The target is a glycoside hydrolase family 13 N-terminal domain-containing protein from Desulfobulbaceae.

Target sequence: MKRVFCLCVGVTLLSGCASHSCRVEGGTLTLLLDRPGAAQVALAISLDRFTPRPAHRTSDAWAVSVPAGASFRYFYLVDNQVFLPDCRLREQDDFGAWNCVYEPEL

Starting nanobody, numbered sequentially along the chain: EVQLVESGGGLVQPGGSLRLSCAASGFTISTYRMAWFRQAPGKEREGVSGIITVINLTYYADSVKGRFTISSDNAKNTVYLQMNSLRPEDTAVYYCARPNDDYPLFRKPEYVDYWGKGTLVTVSS

Predicted structure:
Amino acid sequence: MKRVFCLCVGVTLLSGCASHSCRVEGGTLTLLLDRPGAAQVALAISLDRFTPRPAHRTSDAWAVSVPAGASFRYFYLVDNQVFLPDCRLREQDDFGAWNCVYEPEL
Amino acid sequence: EVQLVESGGGLVQPGGSLRLSCAASGFTISTYRMAWFRQAPGKEREGVSGIITVINLTYYADSVKGRFTISSDNAKNTVYLQMNSLRPEDTAVYYCARPNDDYPLFRKPEYVDYWGKGTLVTVSS
């Protein structure tokens, strides 16, 4: 069975950067953030007006799952502060703030 | 029925301050994005500040950054705009708005679901 990987990886400078990735399996999108020093991580997505979705810590990363079927804009909250990972697709809103974009593959 | 009622407008000298209030009814602001727009005479209505209330994430047009502060009081179901260091070019009717959830845009009037009545702010000597 082939997995579709949505990998959003960028080169980050020094200790201020974190790896970000995603996986799609069986209609579920799992987003992963490598922030081992964080006390809490949440995902905010446009589909529910950026209501925080808590991530849980795994052995490798912070993980949070959402349905994979729709496009959305997102960012993380790392210790209650906005964090924009080095995602592959980005969009600037009309106040000039950047959001990551998830687009389902067809 | 959704209603947005602004108050706190008036005449103020350059360098002065005003605090606008927007009392919301018919919905709970804590689950919506909210915005302040303004319209100067002869100009298009434009969003100048926005807030994602559930996470208290705030946005500002460049022309007002550092001078204006949007905030919310969820217990009072009210959004505020603190306006400091006012300039004559801030003269406008200010509108409270609930933007449409389906679009990433906060600043375009065509993407607003509900408007307040407006409150006039005049900055003049």

All structures and effects described here are computed predictions, and real binding may differ.

The first mutant carries L105R in CDR3, where the binder's Leu105 rests against target Asp94. As far as binding goes, the edit is predicted to be beneficial. Arg105 only grazes Asp94, but binder Tyr103 now packs against target Phe50 and hydrogen-bonds to target Asp93 and Asn99, so the benefit may be indirect. This mutant becomes the parent, the best design so far, on which edits are made until another improves on it.

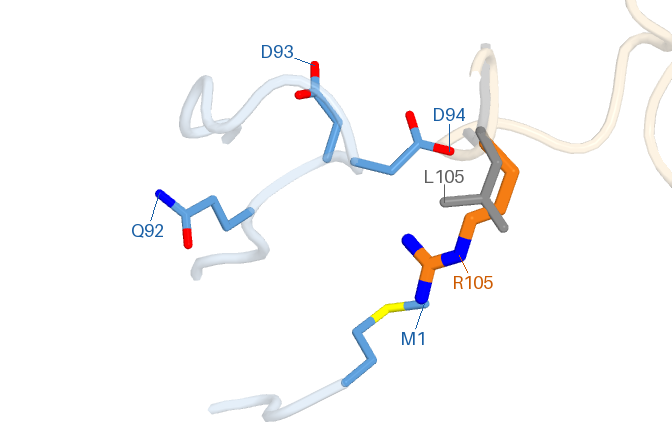
L105R near target Gln92, Asp93 and Asp94, with the old side chain gray, the new one orange and the target blue. The close-ups each come from a single predicted structure, whose polar contacts are dashed; the discussion ignores those that don't recur across predictions.

Next come V54I in CDR2 and P104V and F106M in CDR3. Val54 skims target residues 49 to 52, Pro104 contacts target Glu91 and Asp93, and Phe106 meets target Phe95 while its backbone bonds to Asp94. Checked in silico, the set looks like an upgrade and becomes the parent. Ile54 packs against target Thr51 and Pro52, Val104 adds a backbone-to-backbone hydrogen bond with Asp94, and Met106 keeps the old contacts while reaching Asp93. Together these gains seem to outweigh binder Tyr103 losing its hydrogen bonds.

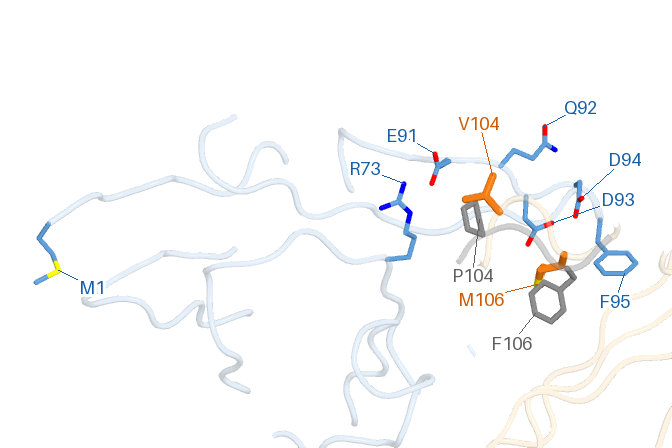
P104V and F106M beside target Arg73 and Glu91 through Phe95.

I52Q, V104L and R105W alter the binder's contact with target Phe50, its backbone pairing with target Asp94 and a glancing touch on that aspartate, respectively. Introduced into this binder, they are a large predicted setback. Leu104 and Trp105 find new packing, but the backbone bond at 104 disappears, and binder Gln52 and Tyr103 fail to pack against Phe50. Either loss could matter.

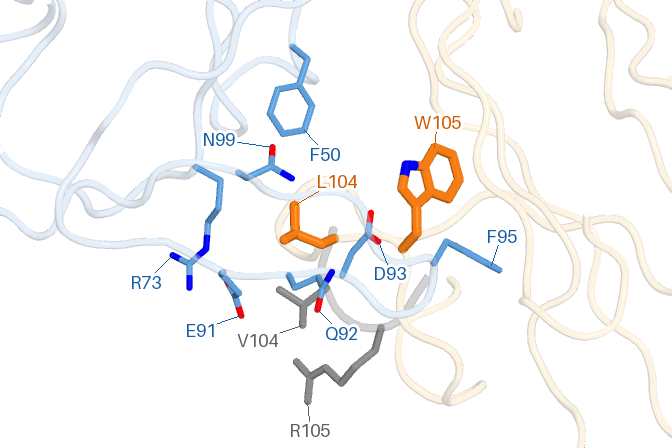
V104L and R105W with target Arg73, Glu91, Asp93 and Asn99.

D101T, Y103Q and R107T all lie in CDR3. Asp101 forms a salt bridge with target Arg49, Tyr103 lies against target Ser46 and Phe50, and Arg107 against target Asp94 and Phe95. For predicted binding, the combination is highly detrimental. The salt bridge goes, Gln103 finds no lasting partner, and Thr107 keeps only a backbone bond, so the cost may be shared.

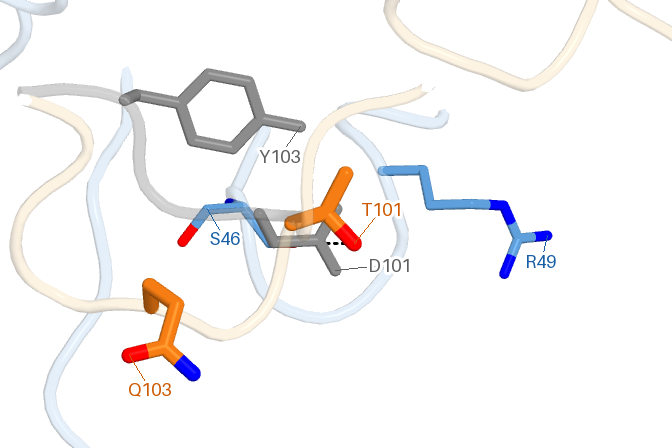
Y103Q and D101T near target Ser46 and Arg49, with the old binder laid onto the new pose.

I52L changes only the CDR2 isoleucine that touches target Phe50. In silico it looks like a wash, and the parent stays. Leucine makes the same contact, suggesting that the ring accepts either branching pattern in a hydrophobic side chain of this size.

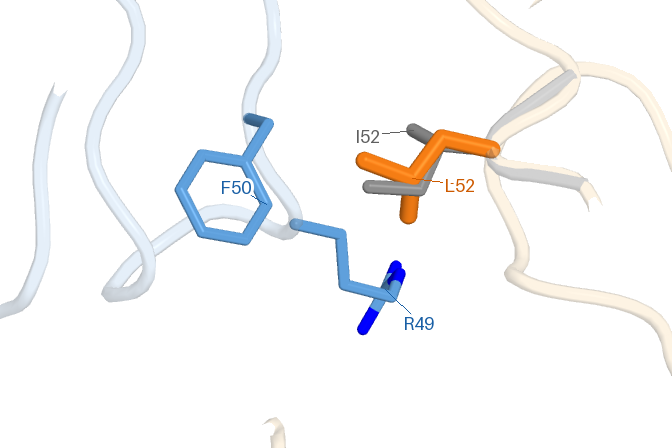
I52L beside target Arg49 and Phe50.

Y32N, Y103F and R107K replace a CDR1 tyrosine lying against target Arg49, along with the CDR3 residues covering target Ser46, Phe50, Asp94 and Phe95. In this binder, they are a major setback for modelled binding. Phe103 and Lys107 preserve their predecessors' contacts, whereas Asn32 hardly reaches Arg49. The missing ring at 32 is the likeliest cause, though it is not tested alone.

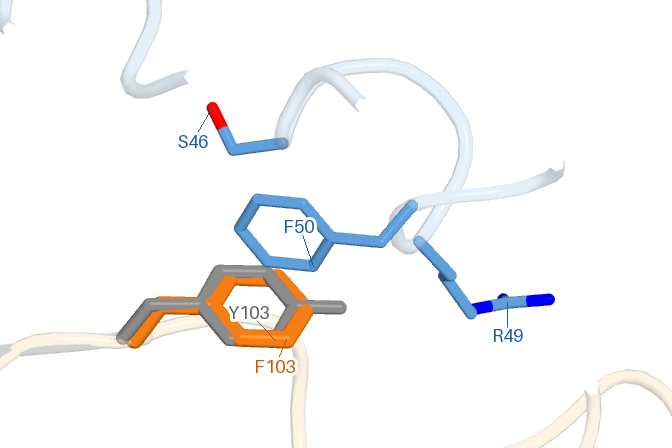
Y103F with target Ser46, Arg49 and Phe50.

I54S puts a small polar residue where isoleucine contacts target Thr51 and Pro52. As far as binding goes, it is predicted to be neutral and is not kept. Ser54 only brushes the target, while binder Ile55 gains target Leu77 and CDR3 trades some contacts for others. Close packing at 54 appears dispensable.

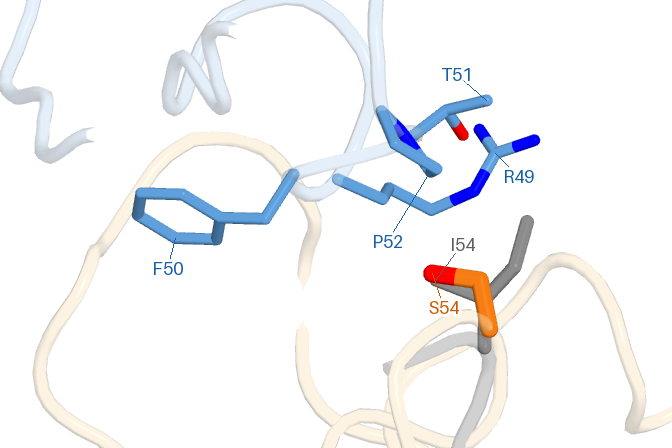
I54S alongside target Arg49 through Pro52.

Y103E, V104A and R107T change the tyrosine on target Ser46 and Phe50, the valine on target Glu91 and Asp94, and the arginine on target Asp94 and Phe95. By computation, this is a steep downgrade. Binder residues 104, 106 and 107 all lose their backbone bonds to Asp94. A new bond from the Glu103 backbone to target Arg73 apparently cannot compensate.

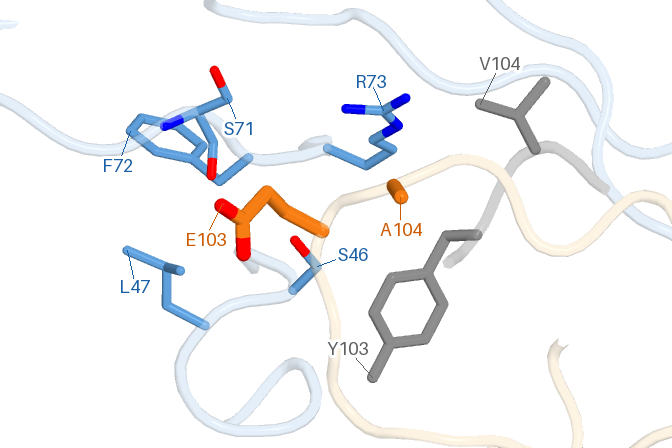
Y103E and V104A near target Ser46 and Arg73, with the old binder laid onto the new pose.

Y32F, G50W and L57F act where Tyr32 meets target Arg49 and, in CDR2, Gly50 grazes target Phe95 and Leu57 contacts target Phe75 and Val82. Introduced together, they are a predicted setback. Both phenylalanines keep the old contacts, and Trp50 reaches target Asp93, Phe95 and Ala97. However, the binder shifts and its Asp101 salt bridge breaks, perhaps because tryptophan needs too much room.

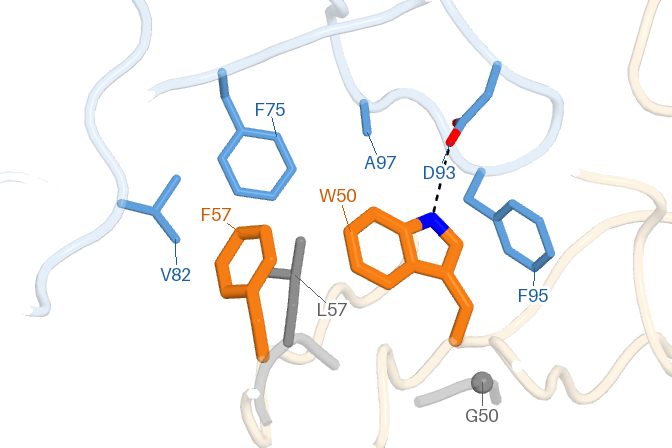
L57F and G50W with target Phe75, Val82, Asp93, Phe95 and Ala97.

Y59W, R105N and M106W replace the CDR2 tyrosine on target Phe95 and Ala97, the arginine near target Asp94 and the methionine on target Asp93 and Phe95. For binding, they are expected to be severely detrimental. The mutant cannot be placed reliably on the target, so contacts offer no explanation. Two tryptophans crowding Phe95 is one possibility.

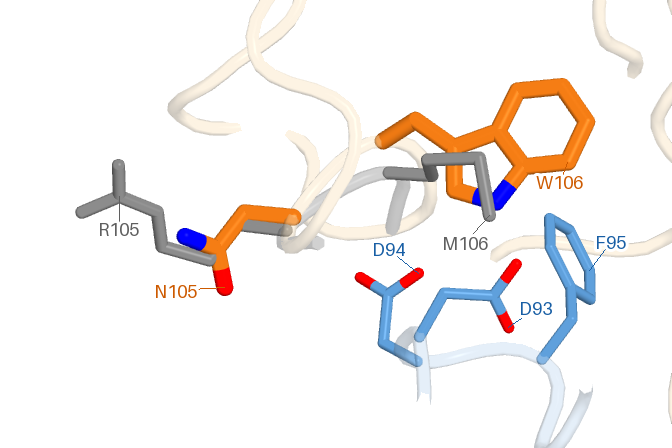
M106W and R105N near target Asp93, Asp94 and Phe95.

D101T now appears alone, replacing the aspartate paired with target Arg49. Checked in silico, it looks like a large downgrade. Threonine still touches Arg49 but has no charge for a salt bridge, and binder Tyr103 and Val104 lose packing too. The charge pair probably helps position the neighboring loop.

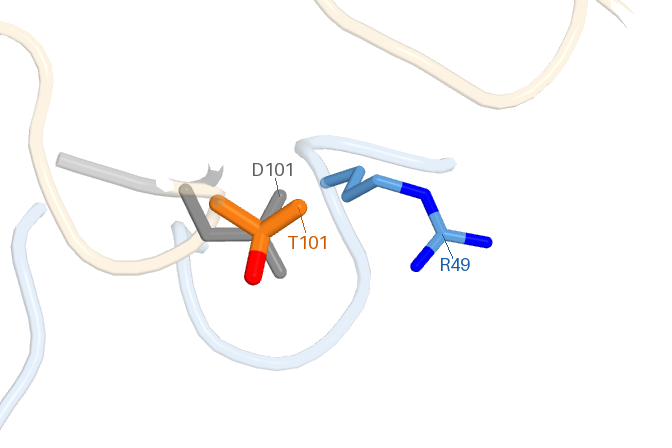
D101T beside target Arg49.

T31E, Y32F and Y103E change two CDR1 residues, which respectively skim and pack against target Arg49, plus the tyrosine on target Ser46 and Phe50. In this binder, they are a neutral change for predicted binding and are not kept. Glu31 bonds to Arg49 through its backbone, Phe32 keeps the packing, and Glu103 has no stable contact. Neither the hydroxyl at 32 nor the ring at 103 seems essential, although gains may mask losses.

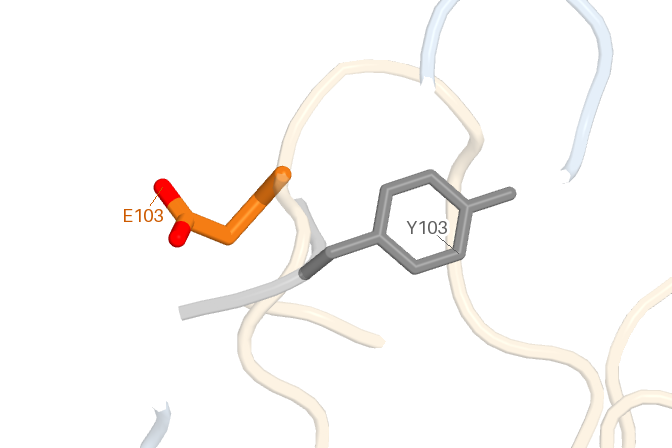
Y103E, with the old binder laid onto the new pose and no target residue close enough to draw.

Y32K, I54H and V104R alter the binder's contacts with target Arg49, with Thr51 and Pro52, and with Glu91 and Asp94. Their computed effect on binding is strongly detrimental. Arg104 gains a salt bridge to Glu91 but sits near target Arg73, while Lys32 lies close to Arg49. Repulsion between positive charges plausibly outweighs the new attraction.

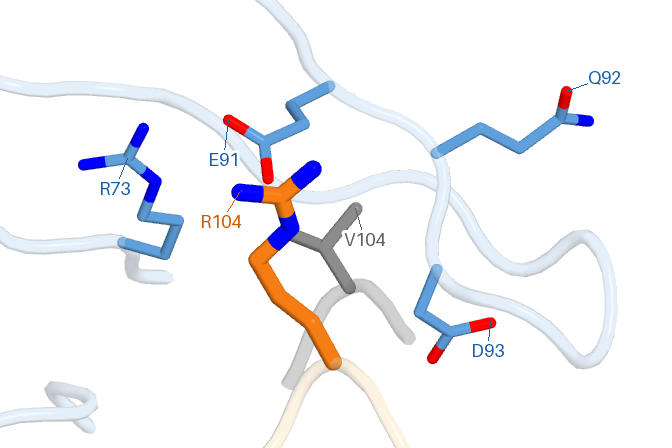
V104R among target Arg73, Glu91, Gln92 and Asp93.

G50A, D101Y and Y103G replace the glycine near target Phe95, the aspartate on target Arg49 and the tyrosine on target Ser46 and Phe50. In silico, the mutant looks like a downgrade. Ala50 gains packing against Phe95, but Tyr101 and Gly103 scarcely touch the target. The lost salt bridge is again a likely contributor.

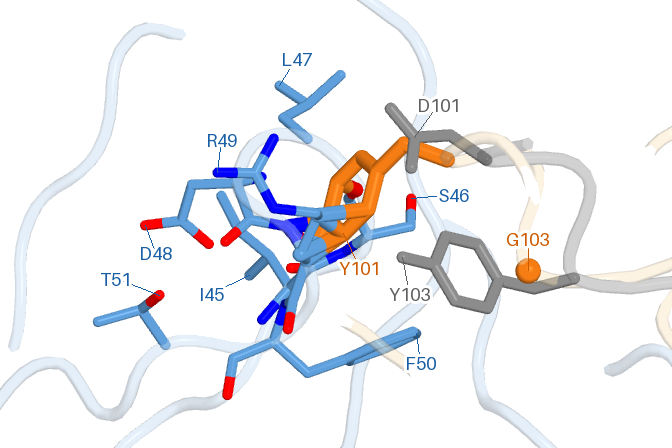
D101Y and Y103G along target Ile45 through Thr51.

I54V, Y103R and V104P change residues facing target Thr51 and Pro52, Ser46 and Phe50, and Glu91 and Asp94, respectively. Introduced into the parent, they are a large predicted setback. Arg103 forms a salt bridge with Asp94, but binder Asp101 loses its own with target Arg49. Pro104, which has no amide hydrogen, also gives up the backbone bond to Asp94. Both losses probably count.

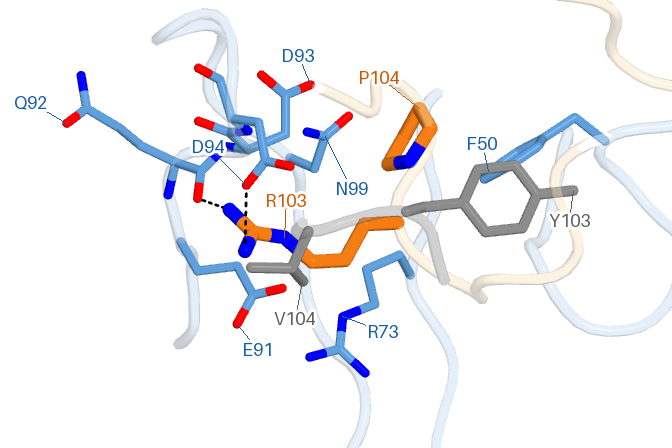
Y103R and V104P with target Phe50, Asp93, Asp94 and Asn99.

T31A, Y32N and Y59D affect the CDR1 pair beside target Arg49 and the tyrosine covering target Phe95 and Ala97. As far as modelled binding goes, they are very detrimental. No dependable placement emerges from which to read contacts, though removing two packing rings and putting a charge by a hydrophobic patch could explain the result.

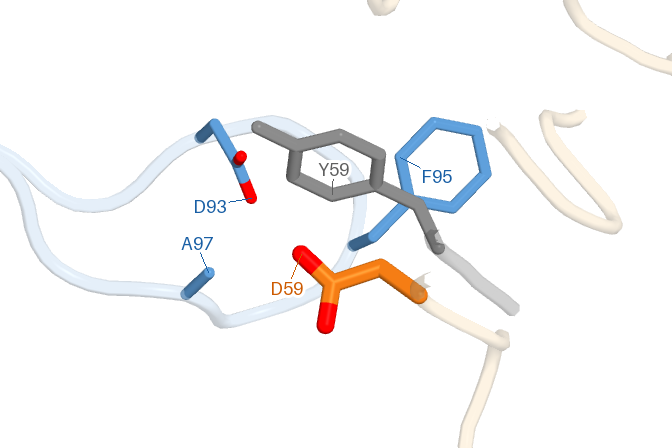
Y59D near target Asp93, Phe95 and Ala97.

Y32F, L57E and R105F replace the tyrosine on target Arg49, the leucine on target Phe75 and Val82, and the arginine brushing target Asp94. Checked computationally, they look like a downgrade. Contacts at 32 and 105 are unchanged, but Glu57 loses Phe75. A carboxylate may suit that nonpolar surface poorly.

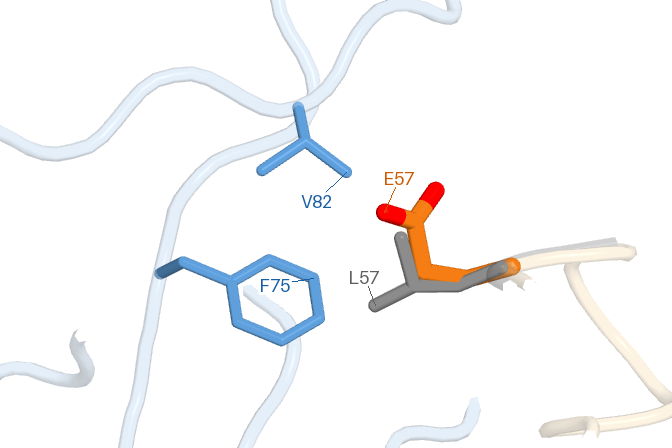
L57E beside target Phe75 and Val82.

G50A, L57K and Y103V revisit the glycine near target Phe95, the leucine on target Phe75 and Val82, and the tyrosine on target Ser46 and Phe50. In this binder, they are a predicted improvement, and the mutant becomes the parent. Ala50 packs against Phe95, Val103 contacts target Phe50 and Arg73, and binder Ile55 gains target Leu77. Lys57 retains both of leucine's partners, probably through its long hydrocarbon stem. No single edit can be given the credit.

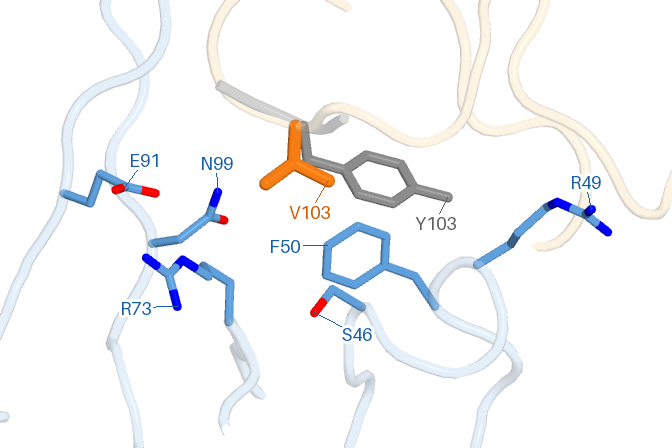
Y103V with target Ser46, Phe50 and Arg73.

D101P puts proline in place of the salt-bridge partner of target Arg49. For binding, the edit is predicted to be highly detrimental. Pro101 touches Arg49 without the charge pairing, binder Val103 loses its packing, and Val104 loses its backbone bond to target Asp94. As with threonine, removing the aspartate seems to unsettle the loop.

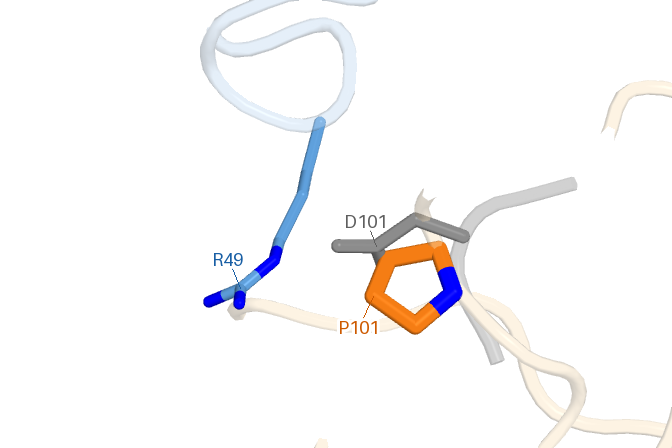
D101P beside target Arg49.

The best design therefore carries G50A, V54I, L57K, Y103V, P104V, L105R and F106M. It is predicted to bind far better than the start, with a confidently modelled interface.

Final sequence: EVQLVESGGGLVQPGGSLRLSCAASGFTISTYRMAWFRQAPGKEREGVSAIITIINKTYYADSVKGRFTISSDNAKNTVYLQMNSLRPEDTAVYYCARPNDDVVRMRKPEYVDYWGKGTLVTVSS

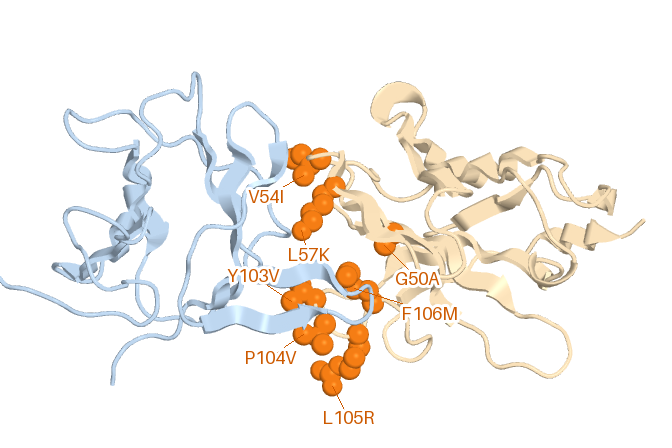
The final complex, with the target pale blue, the binder pale orange and side chains that differ from the start as orange spheres.

The predictions favor a binder that holds target Arg49 with an aspartate at 101 and an aromatic ring at 32, and that offers target Asp94 the backbone of residues 104, 106 and 107. Valine, methionine and arginine serve at those three positions. Around target Phe95, they favor binder Tyr59 and a small residue such as alanine at 50. Target Phe50 suits isoleucine or leucine at 52, while target Phe75 suits binder Ile55 and a side chain with a hydrocarbon stretch, leucine or lysine, at 57. Binder positions 54 and 103 appear more tolerant.

The clearest thing to avoid is replacing Asp101. On the less direct evidence of combined edits, the predictions also disfavor tryptophans around target Phe95, positive charges at binder positions 32 and 104, acidic residues at 57 and 59, and changes that pull the CDR3 backbone away from target Asp94.